User: What is the target, and where does the binder sit on it?

Reply: The target is molybdenum cofactor biosynthesis protein B. The site is a helical face and its neighboring loops and strands, mixing charged side chains with hydrophobic patches. All structures and binding changes here come from a computational model of the interface, not from measurements.

User: Here is the target sequence: MAHVHANTPFAPLGIAVLTVSDTRGFDEDGSGDLLSARLTEAGHALVERRIVPDDVYRIRAVVSKWVVRDDIQVVLVNGGTGFTLRDTTPEALAPLFDKAIDGYGELFRHLSFQSIGTSTVQSRAVAGLIDRTLVFAMPGSPKACATAWDGILAEQLDARTRPCNFVAMVLPQSVGCVSRQQEPSTSEALIETESDEEVDA

The starting design, an 84-residue minibinder, is: NKEQEYKRKAIKIELQKLFTKLFNEMERKHAANKSGDEKIAAEANREFLEGMVKAWDRYEKIIEKINAGSDKTVPELIAELEAD

Computed backbone of the complex, before any changes:
Amino acid sequence: MAHVHANTPFAPLGIAVLTVSDTRGFDEDGSGDLLSARLTEAGHALVERRIVPDDVYRIRAVVSKWVVRDDIQVVLVNGGTGFTLRDTTPEALAPLFDKAIDGYGELFRHLSFQSIGTSTVQSRAVAGLIDRTLVFAMPGSPKACATAWDGILAEQLDARTRPCNFVAMVLPQSVGCVSRQQEPSTSEALIETESDEEVDA
Amino acid sequence: NKEQEYKRKAIKIELQKLFTKLFNEMERKHAANKSGDEKIAAEANREFLEGMVKAWDRYEKIIEKINAGSDKTVPELIAELEAD
Repeated sequence: MAHVHANTPFAPLGIAVLTVSDTRGFDEDGSGDLLSARLTEAGHALVERRIVPDDVYRIRAVVSKWVVRDDIQVVLVNGGTGFTLRDTTPEALAPLFDKAIDGYGELFRHLSFQSIGTSTVQSRAVAGLIDRTLVFAMPGSPKACATAWDGILAEQLDARTRPCNFVAMVLPQSVGCVSRQQEPSTSEALIETESDEEVDA
Repeated sequence: NKEQEYKRKAIKIELQKLFTKLFNEMERKHAANKSGDEKIAAEANREFLEGMVKAWDRYEKIIEKINAGSDKTVPELIAELEAD
């Protein structure tokens, strides 16, 4: 009965946090602090945290360094997603994606719209898979980071989330989409329902 | 096609290993600069940028060859990426 409900255990991920800013240091990085706290409260491990300036090649270098490691499954990037001359995070990351996750940015802007209205079109949140590592970029404010984590990533980086989650893309033993592989079958459900009825009768 | 996709992915991961090496070398040079000499710091940053730009340019050209149907093997293409 219990295993028919896909009692998948929580699967901790190694997560790295990158803050893209010309001005923030670790003492002034509320967004990096928020992401670090949220991921550890959820049961994941903060593996490494860095701050780089709004520079295409520094962003690419740090993200690439983390992609080639086996102990980092997810990279969270905050900052550099607007439309100022310095904002370059989407341009740095998008050419590295094996698969772009367009739905992340779409959903981020949908959730953000509820708070800031049409200003959300100015938020170039992007995500993608690079080799076996997921990369999620979001605006640099603590509120934007909370929107991304609380509204999307807490659930999608949790192997227990149904019908689908992203953990299988980065941990080979995890099940990504239950509806394609393992929903409780009608016969399994019927067998268990009949057993419960017999016990009750 | 699947062969081209395999080649593109293989070259990209080798590029990322090269980026890691360039970044680590820049950091090592900064760590060795205990006095904070501005000329040494600027040289480390410039060498990093020059290496990254060169690697990216080569990567883009290799990807163009793959997309055009190059018959070179992955080891041959990696050699082009890493050539001095």

In the first trial, binder K17, on helix 1, only grazes target V68. Is K17I worth pursuing for binding?

Reply: No, it is predicted to bind far worse, and the model cannot place it reliably. So marginal a contact doesn't explain the decline. The starting design remains the best design so far.

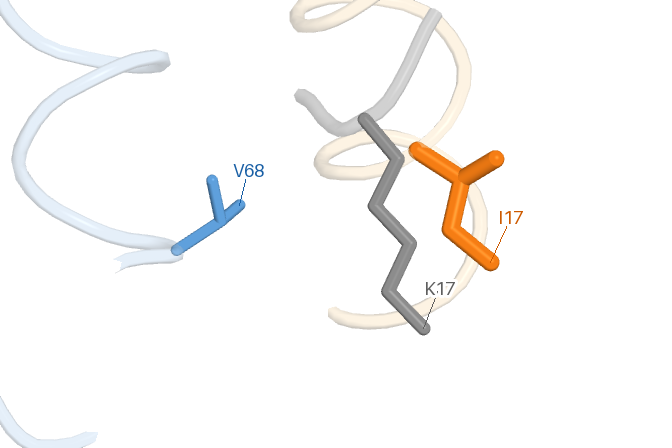
K17I beside target V68, with the old side chain gray, the new one orange and target residues blue. These views use one predicted model apiece and draw its polar contacts as dashes; the description keeps to bonds found in a majority of the models.

User: Binder I13 rests on target V68 and D131, F19 on R60 and S64, and F48 on Y57, R58 and A61, while E27 forms a salt bridge with R50. If we introduced I13L/F19Y/E27V/F48Y, should we expect improvement?

Reply: No, expect a steep decline, with no dependable pose. Losing the charge pair or burying new hydroxyls could be costly, but no single substitution can be blamed.

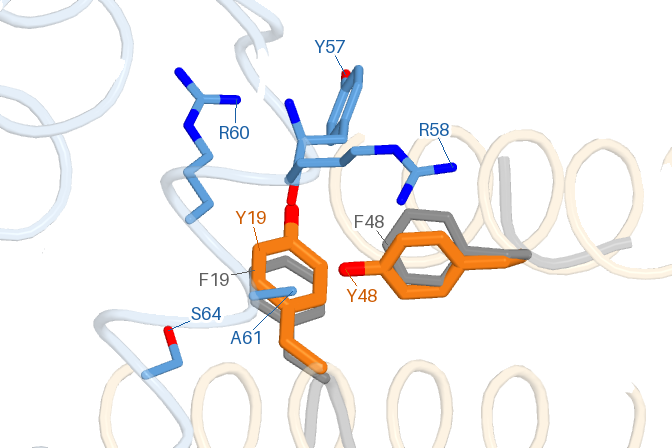
F19Y and F48Y with target Y57, R58, R60, A61 and S64.

User: Binder M26 leans on target R58, N45 hydrogen-bonds to it, and W56 covers Y57, R60, P95 and L96. Would you expect F19M/M26H/N45D/W56Y to loosen the hold?

Reply: Yes, the predicted hold is far looser, and the placement is uncertain. Replacing both large aromatics may remove too much packing surface, though their effects can't be separated from the rest.

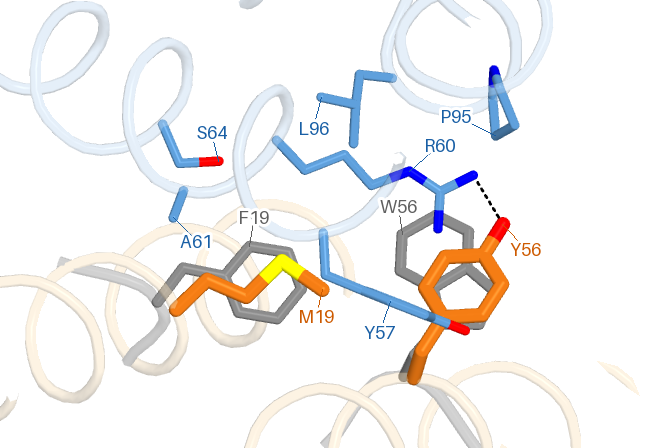
W56Y and F19M with target Y57, R60, A61, S64, P95 and L96.

User: Binder Q16 hydrogen-bonds to target S64 and lies against it and V67, while M52, on helix 2, contacts Y57 and A61. Does Q16K/M26Q/N45L/M52Y improve binding, or is it a liability?

Reply: It's a major predicted liability, leaving no trustworthy pose. Leucine cannot keep the side-chain hydrogen bond to target R58, and tyrosine may crowd position 52, but either explanation is tentative.

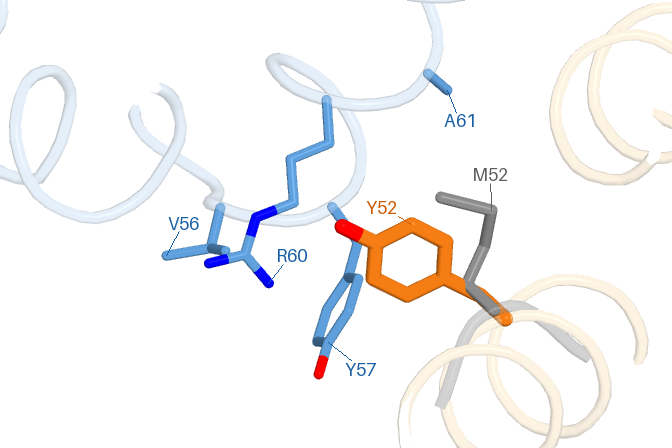
M52Y with target V56, Y57, R60 and A61.

User: Binder K9 touches target D98. K12 forms a salt bridge with D98, lies against L96 and hydrogen-bonds to its backbone, and L49 rests on Y57. Is K9L/K12L/Q16T/L49Y neutral for binding?

Reply: No, it's predicted to be very detrimental, with no convincing placement. Stripping positive charge from beside the target's aspartate is one plausible contributor.

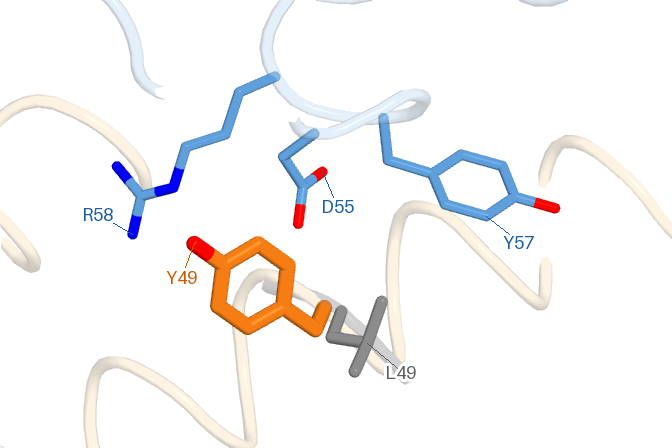
L49Y with target D55, Y57 and R58.

User: Binder F23, on helix 1, nestles against target R50, A61, V62 and K65. Does F23W reduce affinity?

Reply: Yes, it sharply reduces predicted affinity. The binder shifts, and W23 lands on target P95. Binder K9 and K12 lose their packing against D98 and L96, and N24 loses its hydrogen bond to K65. The indole is probably too bulky for the original niche.

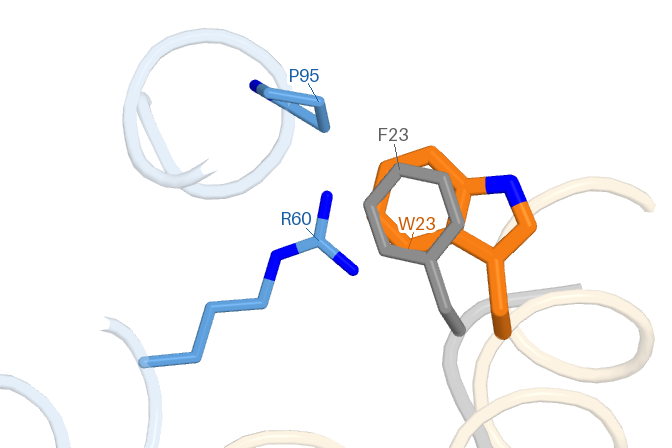
F23W with target R60 and P95.

User: Binder T20 touches target K65, and V53 touches Y57. Is K12M/F19Y/T20K/V53M worth pursuing?

Reply: No, it is predicted to bind far worse, with no reliable pose. It gives up the salt bridge to target D98 and puts a lysine beside target K65. Either could hurt, and the group says little about any one member.

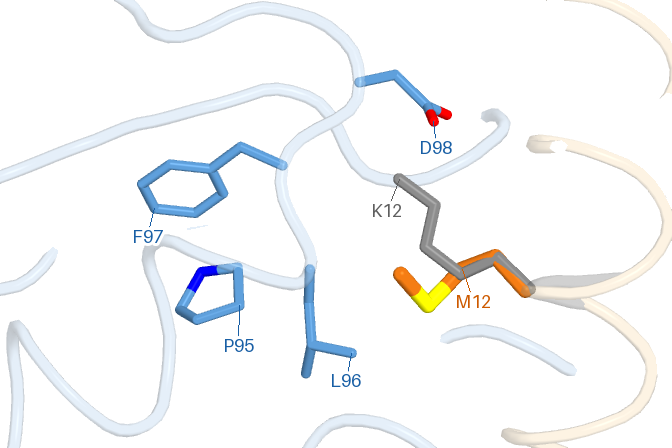
K12M with target P95, L96, F97 and D98.

User: Binder Y59 only brushes target P95. If we changed it along with K12, F19 and M52, as K12R/F19L/M52V/Y59F, should we expect improvement?

Reply: No, expect a large decline and an uncertain placement. Arginine keeps the charge, but leucine and valine shrink side chains that face the target helix, which may leave gaps.

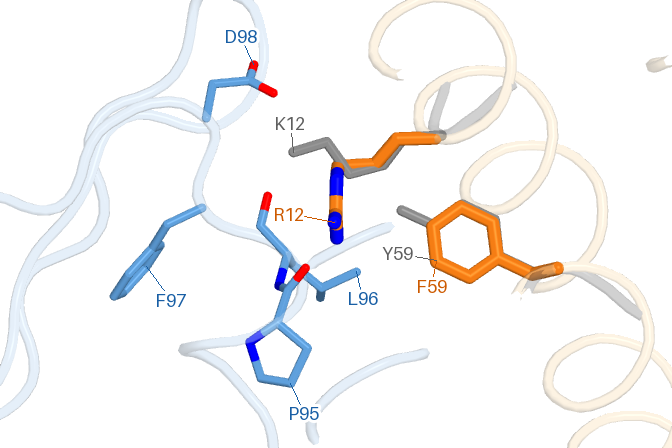
K12R and Y59F with target P95, L96, F97 and D98.

User: Would you expect M52N alone, at the contact with target Y57 and A61, to loosen the hold?

Reply: Yes, it loosens greatly in the prediction, and no credible pose emerges. A short, polar amide is probably a poor substitute for methionine against a ring and a methyl group. The starting design still stands.

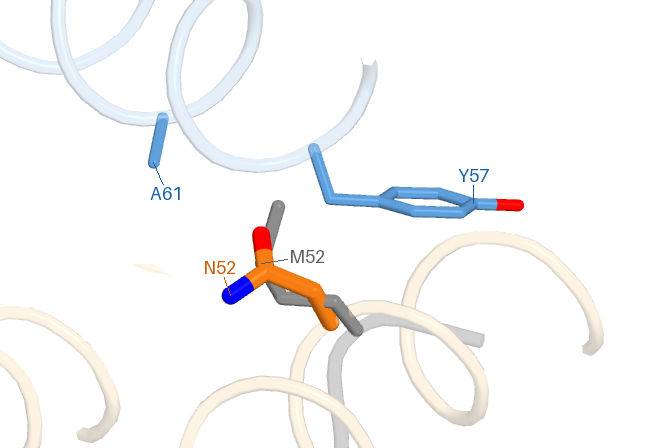
M52N with target Y57 and A61.

User: Next door, binder V53 rests on target Y57. Does V53M alone improve binding, or is it a liability?

Reply: It improves predicted binding and is carried forward as the best design so far. M53 still contacts Y57, so the partner is unchanged. The longer, flexible side chain may cover the ring better, and methionine also suits a helix better than valine. The earlier group containing V53M apparently masked this benefit.

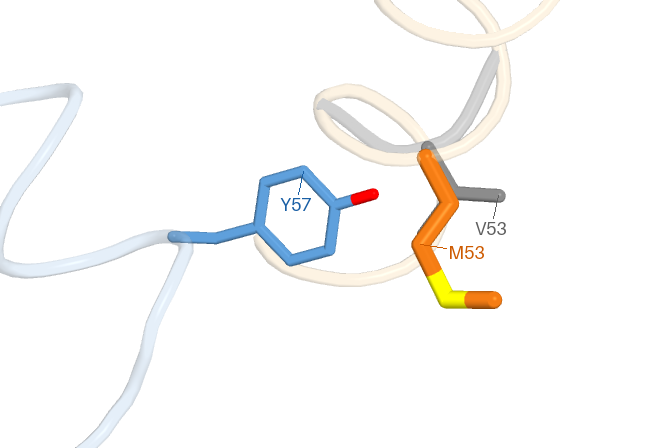
V53M beside target Y57.

User: On that new background, is M26Y neutral? The binder's methionine lies against target R58.

Reply: Yes, it's about neutral in the model, and it isn't kept. Y26 hydrogen-bonds to R58, while binder L49 loses its packing on target Y57. The gain and loss may offset each other.

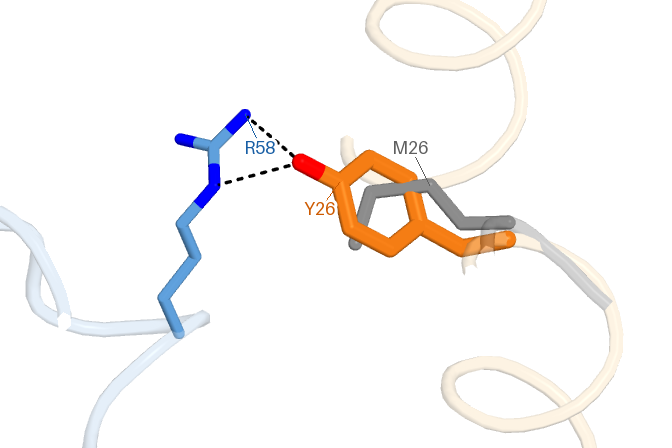
M26Y beside target R58.

User: Binder M53 sits against target Y57. Does M53A reduce affinity?

Reply: Yes, predicted affinity falls steeply. A53 still touches Y57, but binder W56 no longer does. Alanine also favors helices, so methionine's advantage over both alanine and valine probably comes from its size and reach.

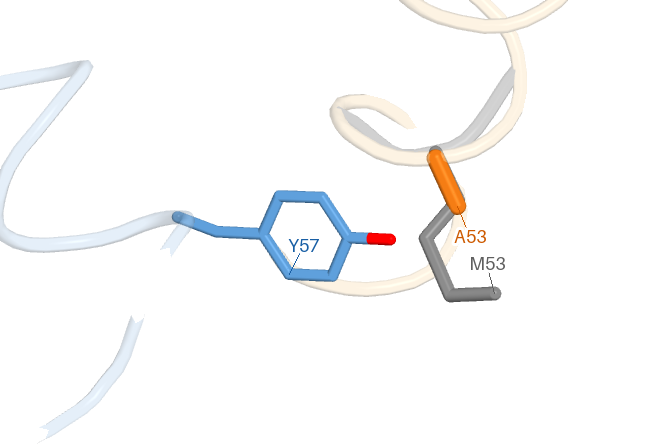
M53A beside target Y57.

User: Binder F48, on helix 2, spans target Y57, R58 and A61. Is F48L worth pursuing?

Reply: No, it is predicted to bind far worse. L48 only skims R58, and binder M26 loses its contact there too, although M52 picks up target R60. Leucine seems to lack the broad, flat surface needed to bridge this patch.

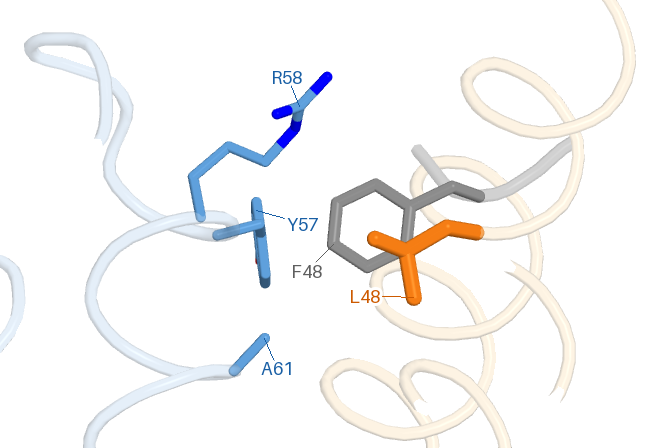
F48L with target Y57, R58 and A61.

User: If we introduced M52E, where the binder's methionine meets target Y57 and A61, should we expect improvement?

Reply: No, expect a severe decline, with no dependable pose. Despite the target's nearby arginines, this spot probably buries the side chain, which is costly for a carboxylate. As with asparagine, polarity appears unwelcome.

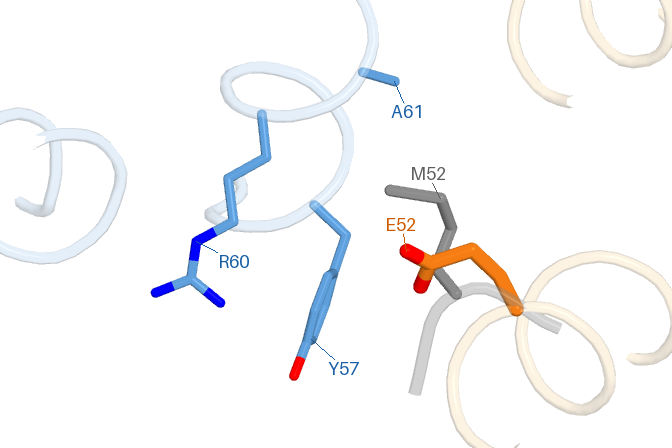
M52E with target Y57, R60 and A61.

User: Binder F48, L49, M52 and W56 surround target Y57 in the starting design. Would you expect F48H/L49I/M52H/W56Y to loosen the hold of the best design so far?

Reply: Yes, the modelled hold is far weaker, and the binder has no settled placement. The histidines probably make this hydrophobic cluster too polar, though the other substitutions may contribute. The design with only V53M stays ahead.

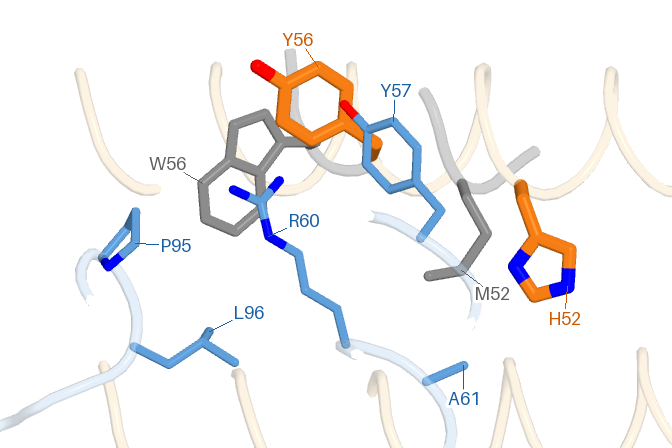
W56Y and M52H with target Y57, R60, A61, P95 and L96.

User: On helix 1, binder I13 now touches target D131, Q16 meets S64 and V67, T20 meets K65, and F23 lies against R50, A61, V62 and K65. Does I13K/Q16L/T20A/F23L improve binding, or is it a liability?

Reply: It improves predicted binding, and all these substitutions join V53M in the best design so far. K13 adds a salt bridge to target D131. L16 gives up the hydrogen bond to S64 but packs against S64, V67 and I130. A20 keeps its contact with K65, and L23 retains A61, V62 and K65 while letting go of R50. Binder E27 gains a salt bridge to K65.

Better charge pairing and hydrophobic fit are plausible reasons, but no substitution is isolated, so the credit is shared.

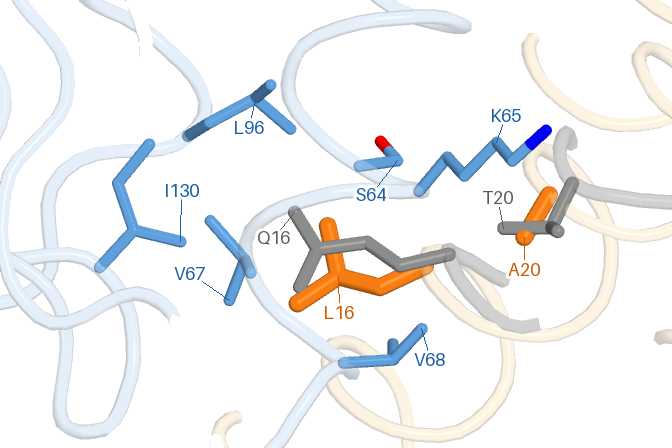
Q16L and T20A with target S64, K65, V67, V68, L96 and I130.

User: In that design, binder F19 lies against target R60 and S64. Is F19W a neutral change?

Reply: Yes, it is predicted to be roughly neutral, so F19 stays. W19 keeps those partners and reaches target Y57 and L96, but binder L16 loses I130. There seems to be room for a larger ring, perhaps at the expense of a neighbor's fit.

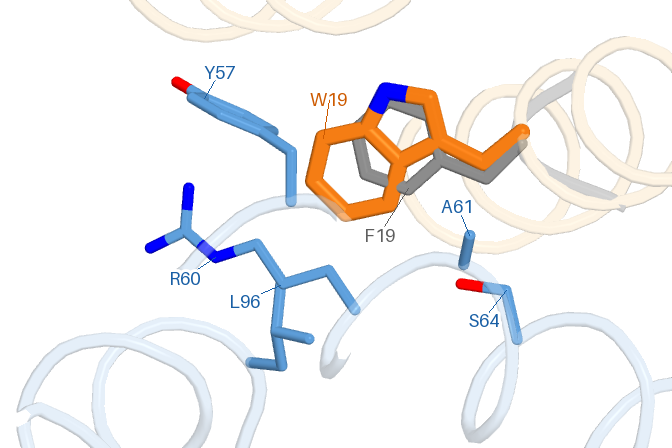
F19W with target Y57, R60, A61, S64 and L96.

User: Binder L23 contacts target A61, V62 and K65, and E27 pairs with R50 and K65. L49 rests on Y57, and M52 on Y57 and A61. Does L23I/E27A/L49Q/M52A reduce affinity?

Reply: Yes, it greatly reduces predicted affinity, and the binder adopts another pose. I23 meets target Y57 and A61, A27 hardly reaches A61, Q49 hydrogen-bonds to D55, and A52 touches Y57. Removing the salt bridges while thinning the hydrophobic cluster probably undermines the original arrangement, though the individual effects are unresolved.

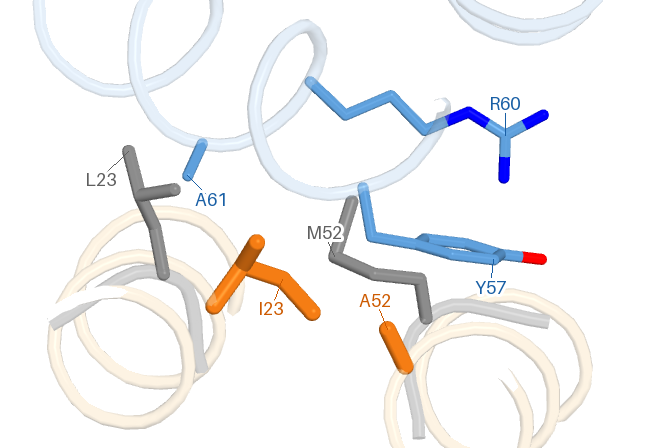
L23I and M52A with target Y57, R60 and A61.

User: Which design comes out best overall?

Reply: The one carrying I13K/Q16L/T20A/F23L/V53M. It is predicted to bind far better than the start, and the model is confident about its interface.

Its sequence is: NKEQEYKRKAIKKELLKLFAKLLNEMERKHAANKSGDEKIAAEANREFLEGMMKAWDRYEKIIEKINAGSDKTVPELIAELEAD

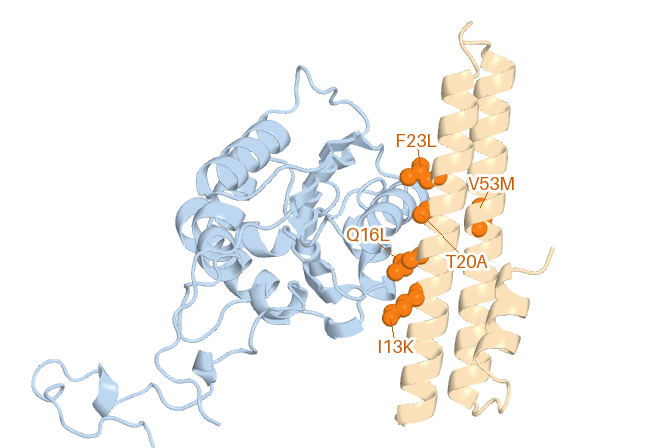
The whole final complex, with the target pale blue, the binder pale orange and side chains that differ from the start as orange spheres.

User: What does this target want from a binder?

Reply: The predictions favor a substantial hydrophobic cluster from helix 2 around target Y57. Single substitutions support phenylalanine at binder position 48 and methionines at 52 and 53, with L49 and W56 completing the cluster.

On helix 1, they favor the combination of K13, L16, A20 and L23, which sets a positive charge beside target D131 and compact nonpolar side chains along the target helix. The best design also keeps binder K12 paired with target D98 and E27 with R50 and K65, plus hydrogen bonds from N24 to K65 and N45 to R58, though none of these is tested alone. Binder positions 19 and 26 tolerate tryptophan and tyrosine, respectively, without a predicted gain.

The predictions argue against polar or charged residues at binder position 52, smaller side chains at 48 and 53, tryptophan at 23 and, for reasons the contacts don't reveal, isoleucine at 17.